# Nanobody edits against a polyhydroxyalkanoic acid system protein

Target, a polyhydroxyalkanoic acid system protein from Gammaproteobacteria: MSNIHVKRELDLNAEQCSALAEKLLDKLTAKFGGSYKPDGENYRYRHTAGVDATVEPRAGELTVNVKLGFMTRALAPQLEREMNKVLDEHLPA

Starting nanobody, numbered sequentially along the chain: QVQLVESGGGLVQAGGSLRLSCAASGRTSSIIVMGWFRQAPGKEREFVAAIVLAFDLTYYADSVKGRFTISRDNAKNTVYLQMNSLKPEDTAVYYCAASLRDSEGVEEEYFDYWGQGTQVTVSS

Folding the sequences together gives this model.
Amino acid sequence: MSNIHVKRELDLNAEQCSALAEKLLDKLTAKFGGSYKPDGENYRYRHTAGVDATVEPRAGELTVNVKLGFMTRALAPQLEREMNKVLDEHLPA
Amino acid sequence: QVQLVESGGGLVQAGGSLRLSCAASGRTSSIIVMGWFRQAPGKEREFVAAIVLAFDLTYYADSVKGRFTISRDNAKNTVYLQMNSLKPEDTAVYYCAASLRDSEGVEEEYFDYWGQGTQVTVSS
Repeated sequence: MSNIHVKRELDLNAEQCSALAEKLLDKLTAKFGGSYKPDGENYRYRHTAGVDATVEPRAGELTVNVKLGFMTRALAPQLEREMNKVLDEHLPA
Repeated sequence: QVQLVESGGGLVQAGGSLRLSCAASGRTSSIIVMGWFRQAPGKEREFVAAIVLAFDLTYYADSVKGRFTISRDNAKNTVYLQMNSLKPEDTAVYYCAASLRDSEGVEEEYFDYWGQGTQVTVSS
């Protein structure tokens, strides 16, 4: 069960959505640490302090699911805002 | 193994301030949460404040919120408790504590390592 679920419909092909996913994960890693790796068509982000995310780029859409530990649940509003901010900055209007 | 050493305790007049320090040594890269508890004579040890180090998320007991601030030194394995507007009821032994896991709360059973304690006495 995820604590955060973000889905954006995009006028982008699969490769462009994958590049956007990597941009999002680069920013997340730079801000909080942790790491990510490819997982098939998806990307898996982990931080040992209690953040686990999957980013699913597809033709026409990007889906992000984040699981937070008990003491990190307070991050949910901030994380959701930061993710949407990054997505808004890198998408056509 | 993690060792925690508190410092900064002492005697202070009501309304005054003190800053406590907790230095961690050993396997400090494994620490997820650091916090402060206190125990007054004849009472059970109670939670004061905690910080989730990776995210600088802070938690406070209602009795100290707005008066106490927990912080950390990124260059050192040290956590601080800034105590302002001190009251006689803040008199206690203050303990630093550390958890190596994301825990289900701030209850003392979730903390794996403890310091020896430092006395804070607030006179009226």

All structures and binding changes here are computed predictions, not experimental observations.

## Asp102→Gln and Gly105→Ile

In the binder's CDR3, Asp102 lies against target Ala49 and Gly69 and hydrogen-bonds to the Met71 backbone, while Gly105 grazes target Phe70 and Met71. Together the edits give a worse predicted binder than the parent sequence, which stays. The variant cannot be placed reliably on the target. Both side chains grow, so crowding is one possible cause.

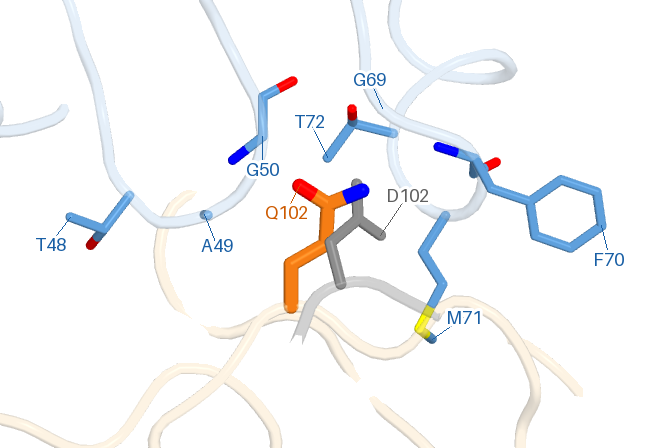
Asp102→Gln near target Ala49, Gly69 and Met71, with the old side chain gray, the new one orange and target residues blue. Each close-up shows one of several predicted models, with close polar atoms joined by dashes; the text follows the consensus of the predictions, so the two can differ.

## Phe55→Leu and Val106→Leu

Phe55 in CDR2 sits among target Phe32, His47, Ala49, Val51, Thr72 and Leu75, and Val106 in CDR3 just reaches target Met71. This variant is predicted to bind more loosely than the parent sequence and is dropped. Its position on the target is uncertain. A shorter, branched leucine may fill the ring's mostly nonpolar site poorly.

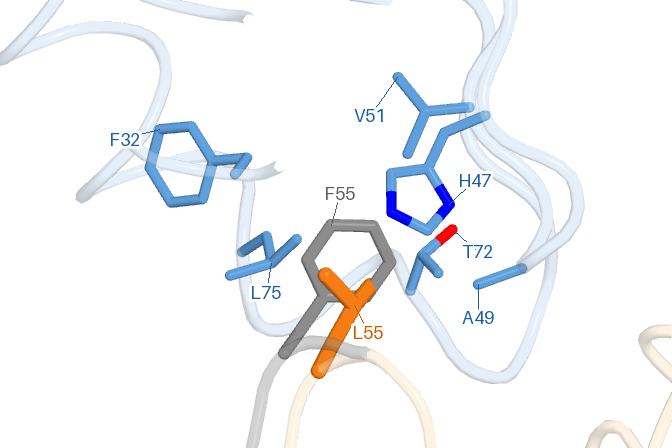
Phe55→Leu with target Phe32, His47, Val51 and Leu75.

## Ile32→Tyr and Ser103→Tyr

Ile32 in CDR1 rests on target Ala49, and Ser103 in CDR3 brushes target Phe70 and Met71. The binder with both tyrosines underperforms the parent sequence in the model and is not kept. No dependable complex emerges, perhaps because the rings are too bulky beside the target's loops.

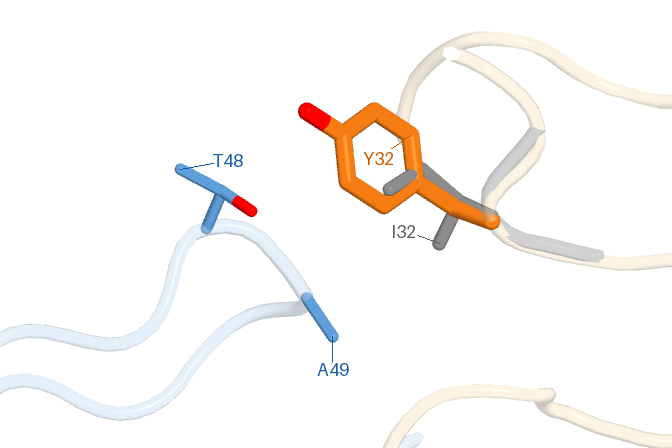
Ile32→Tyr, laid onto the parent sequence's pose, beside target Thr48 and Ala49.

## Phe55→Leu and Gly105→Thr

Leucine again replaces the ring that nestles between target Phe32 and Leu75, this time alongside an edit at Gly105, on the fringe of target Phe70 and Met71. Predicted binding goes down, and the parent sequence stays. The binding mode is again unresolved. Leu55 is common to this variant and the earlier one, which casts suspicion on it without isolating it.

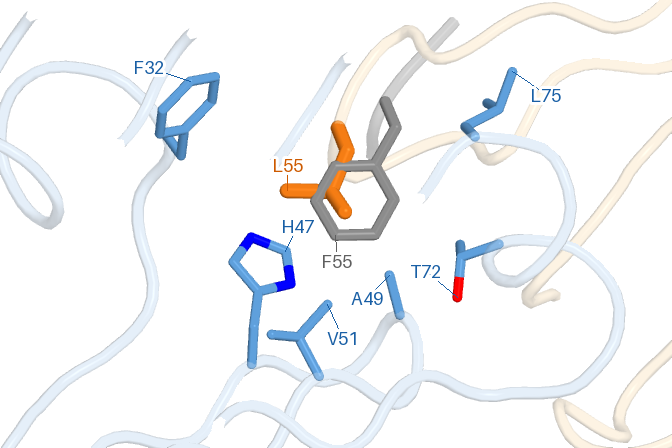
Phe55→Leu with target Phe32, Ala49, Thr72 and Leu75.

## Ile32→Pro and Ser103→Pro

Proline replaces both Ile32, which contacts target Ala49, and Ser103, which skims target Phe70 and Met71. Computationally, this variant binds favorably compared with the parent sequence and takes its place.

Pro32 touches target Thr48 as well as Ala49, and Pro103 settles against target Met71. Binder Asp102 gains a backbone-to-backbone hydrogen bond with target Thr48, although binder Val33 loses its packing on Met71. Proline is compact and restricts the backbone, so it may hold these loops in a shape that suits the target. The contribution of each proline is unknown.

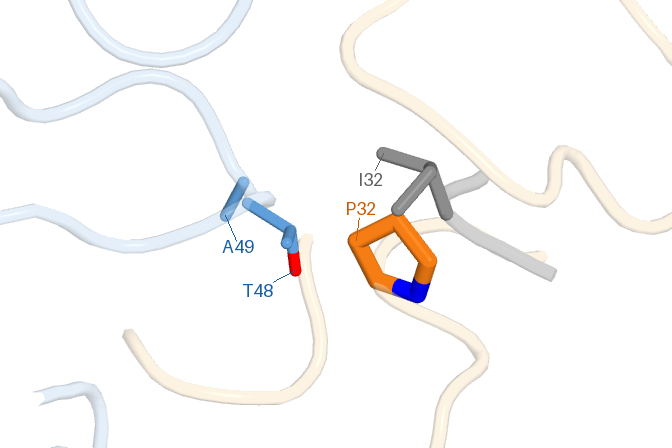
Ile32→Pro beside target Thr48 and Ala49.

## Arg101→Ser and Pro103→Ile

In CDR3, Arg101 has only a glancing contact with target Thr48, and Pro103 leans on target Met71. Once both edits are made, the modelled interaction weakens, so neither is kept. The new residues make much the same contacts, but binder Asp102, between them, slips off target Ala49. Losing proline's constraint could be what shifts the loop.

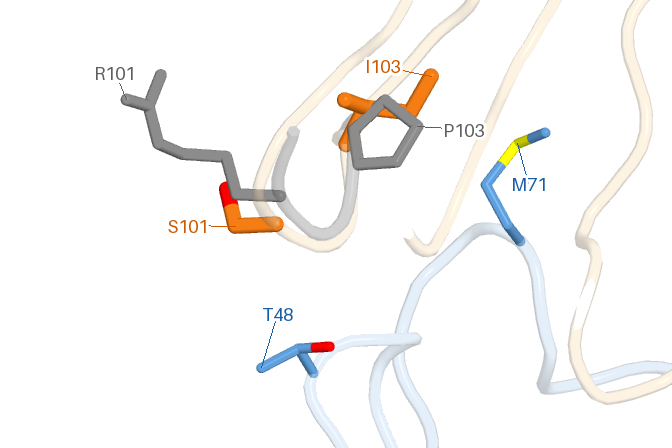
Pro103→Ile and Arg101→Ser with target Met71 and Thr48.

## Leu57→Gln and Tyr59→Asp

In CDR2, Leu57 covers target Thr72 and Leu75, while Tyr59 lies against target Met71 and hydrogen-bonds to its backbone. The result is a worse predicted binder, and the parent sequence stays.

Gln57 retains only Leu75, and Asp59 loses the hydrogen bond and hardly reaches target Phe70 and Met71. Binder Ala50 picks up Met71, but binder Phe55 leaves Thr72 and Pro103 leaves Met71. Polar and charged side chains are probably poor cover for this greasy surface.

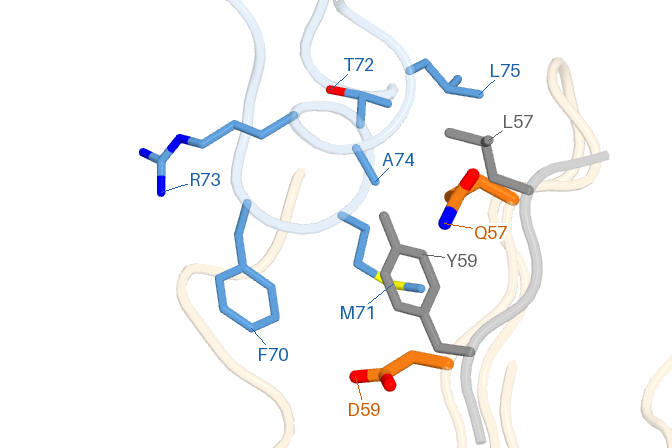
Leu57→Gln and Tyr59→Asp with target Met71, Thr72 and Leu75.

## Val33→Ile and Pro103→Phe

Both binder positions face target Met71, Val33 of CDR1 only marginally and Pro103 closely. The variant is expected to bind more loosely than the parent sequence and is set aside. Both new side chains contact Met71, and Phe103 adds a backbone-to-backbone hydrogen bond with target Phe70, while binder Leu57 comes away from target Thr72. These contacts do not clearly explain the decline, though proline's constraint is again lost.

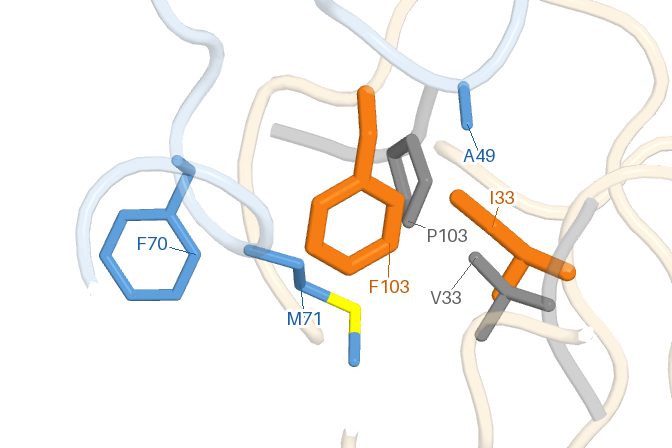
Pro103→Phe and Val33→Ile with target Phe70 and Met71.

## Glu104→Ala and Gly105→Arg

In CDR3, Glu104 grazes target Phe70, and Gly105 grazes both Phe70 and Met71. The edited binder roughly matches the parent sequence in predicted binding and does not replace it.

Ala104 and Arg105 remain at the edge of Phe70. Binder Asp102 gains a hydrogen bond to the Phe70 backbone and binder Val106 moves onto target Met71, with no evident benefit. Both edited positions probably face mostly solvent, which would explain why the change in charge is tolerated.

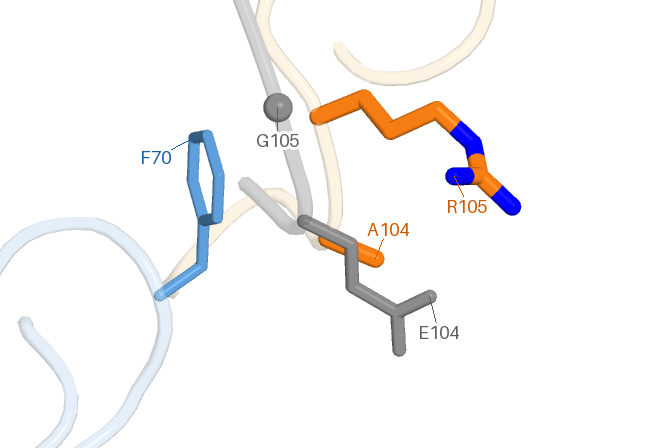
Gly105→Arg and Glu104→Ala near target Phe70.

## Asp102→Ser and Gly105→Gln

Asp102 now shares a backbone hydrogen bond with target Thr48 and lies against target Ala49 and Gly50, while Gly105 remains peripheral to Phe70 and Met71. Predicted binding goes up, and this variant becomes the parent sequence.

Ser102 keeps the Thr48 bond and the Ala49 contact and adds a hydrogen bond to the Ala49 backbone. Gln105 only brushes target Phe70, and binder Val33 and Val106 both close on target Met71. A small, neutral hydroxyl plausibly suits this loop's exposed backbone better than a carboxylate, though Gln105 may also contribute.

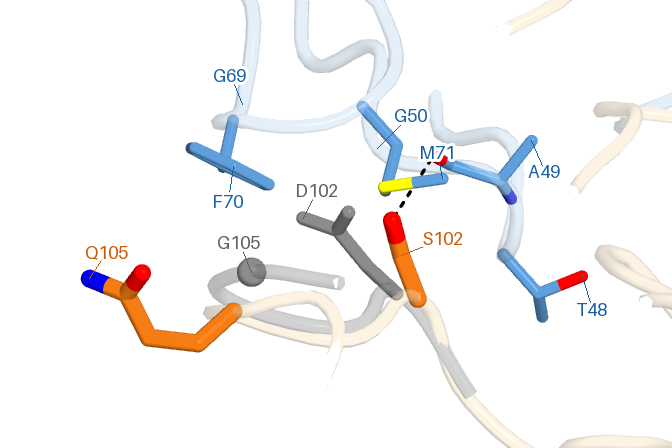
Asp102→Ser and Gly105→Gln with target Thr48, Ala49 and Phe70.

## Tyr59→Arg and Ser102→Ile

Both old binder residues hydrogen-bond to target backbone, Tyr59 at Met71 and Ser102 at Thr48 and Ala49. Computationally, the variant binds very unfavorably compared with the parent sequence and is discarded. It has no trustworthy placement. Isoleucine's side chain cannot hydrogen-bond and arginine puts a charge beside Met71, so either edit could be responsible.

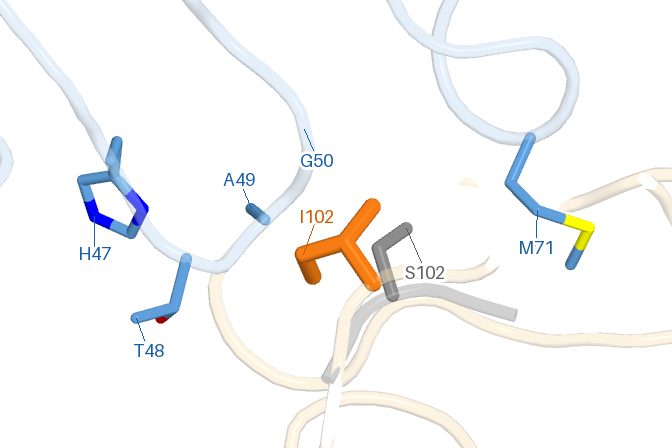
Ser102→Ile with target Thr48, Ala49 and Gly50.

## Phe55→Val and Arg101→Tyr

Phe55 fills the site around target Phe32, His47 and Leu75, whereas Arg101 scarcely meets target Thr48. With both edits made, the predicted interaction is severely undermined, and the parent sequence stays. The model settles on no clear complex. Valine is probably too short to span the site, although Tyr101 is not tested alone.

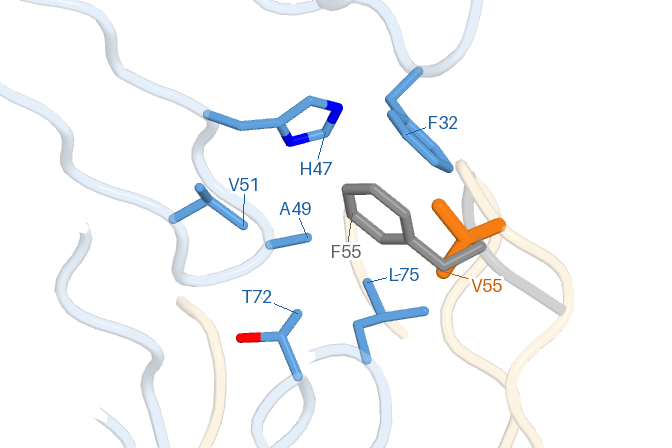
Phe55→Val with target Phe32, His47 and Leu75.

## Phe55→Tyr and Tyr59→Leu

These edits add a hydroxyl to the ring near target Phe32 and Val51 and remove the one that can reach the target Met71 backbone. They give a much worse predicted binder and are dropped. No reliable geometry is available. Burying an unpaired hydroxyl at 55 or losing the hydrogen bond at 59 could each be costly.

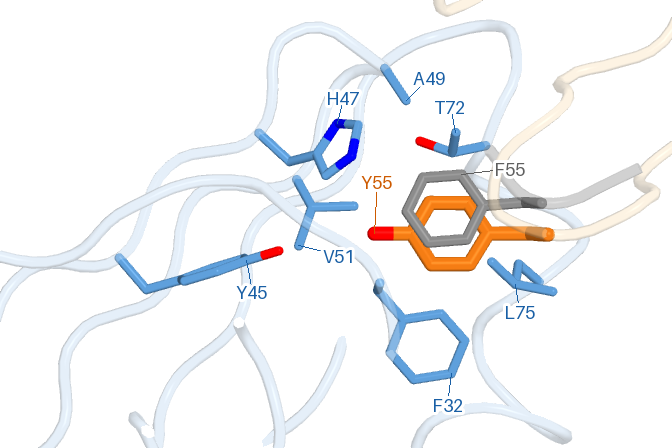
Phe55→Tyr with target Phe32, Tyr45, His47 and Val51.

## Phe55→Tyr and Leu57→Phe

Binder Phe55 and Leu57 both contact target Thr72 and Leu75, and both are enlarged here. The variant is predicted to bind far more loosely than the parent sequence, which is retained. How it would sit is unclear. The two larger side chains may compete for limited room over Leu75.

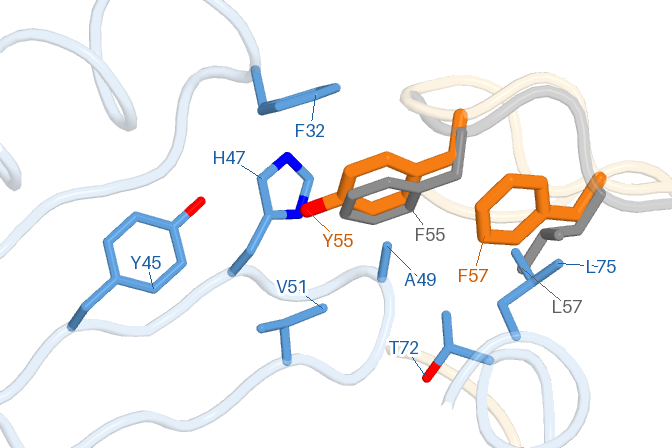
Phe55→Tyr and Leu57→Phe with target Phe32, Thr72 and Leu75.

## Leu57→Tyr and Ser102→Asn

Leu57 rests on target Thr72 and Leu75, and Ser102 is hydrogen-bonded to the backbone of target Thr48 and Ala49. In the model, the edited binder falls far short of the parent sequence and is not kept. It finds no convincing position on the target. Asparagine can hydrogen-bond but may fit less neatly than serine, and a ring at 57 is again suspect.

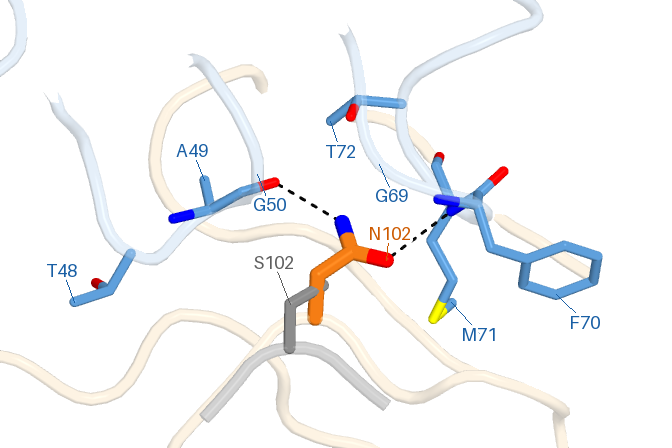
Ser102→Asn with target Thr48, Ala49 and Gly50.

## Phe55→Met and Val106→Leu

Phe55 touches target Phe32, His47, Ala49, Val51, Thr72 and Leu75, and Val106 now lies on target Met71. Predicted binding rises, and the variant becomes the parent sequence.

Met55 keeps Phe32, His47, Ala49 and Leu75 but gives up Val51 and Thr72, while Leu106 extends to target Phe70 as well as Met71. Long, unbranched methionine may adapt to the site in a way that leucine, valine and tyrosine cannot. Leu106 fared poorly when paired with Leu55, but the parent sequence has changed since then, so the credit cannot be divided.

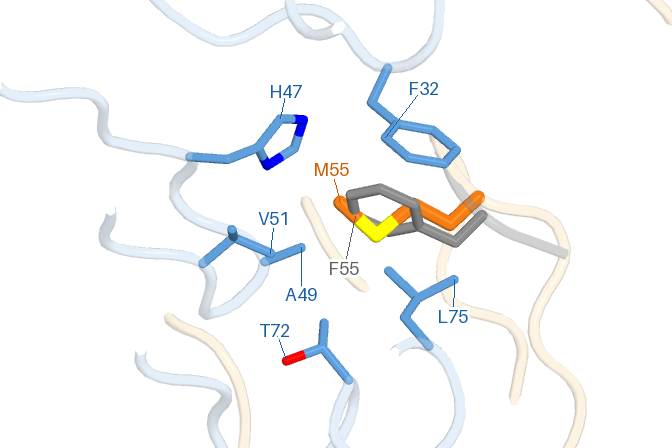
Phe55→Met with target Phe32, His47, Ala49 and Leu75.

## The resulting design

The best design carries Ile32→Pro, Phe55→Met, Asp102→Ser, Ser103→Pro, Gly105→Gln and Val106→Leu. It is predicted to bind far better than the starting nanobody, with moderate confidence in the modelled interface.

Its sequence: QVQLVESGGGLVQAGGSLRLSCAASGRTSSIPVMGWFRQAPGKEREFVAAIVLAMDLTYYADSVKGRFTISRDNAKNTVYLQMNSLKPEDTAVYYCAASLRSPEQLEEEYFDYWGQGTQVTVSS

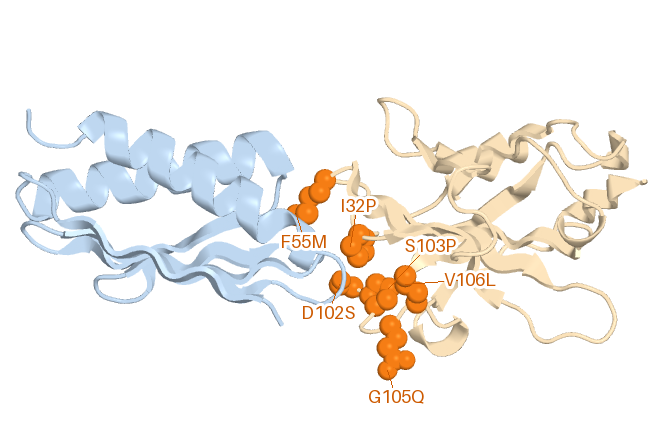
The whole final complex, with the target pale blue, the binder pale orange and side chains that differ from the start as orange spheres.

## What this target wants from a binder

The predictions favor nonpolar cover for target Met71, supplied by binder Val33, Val52, Tyr59, Pro103 and Leu106, with Leu106 also reaching Phe70. The site formed by target Phe32, His47, Ala49 and Leu75 takes methionine or phenylalanine at binder position 55, with Leu57 alongside on Thr72 and Leu75.

The favored hydrogen bonds go to target backbone, from binder Tyr59 to Met71 and from a small, neutral Ser102 to Ala49. Compact prolines suit binder position 32, against target Thr48 and Ala49, and position 103. Positions 104 and 105 are peripheral and appear to tolerate polar or charged residues.

The predictions disfavor variants with leucine, valine or tyrosine at 55, glutamine or a ring at 57, a replacement for Tyr59, or glutamine, isoleucine or asparagine at 102. The same holds for rings at 32 or 103 and isoleucine at 103. Every variant carries a pair of edits, so these preferences at single positions remain inferences.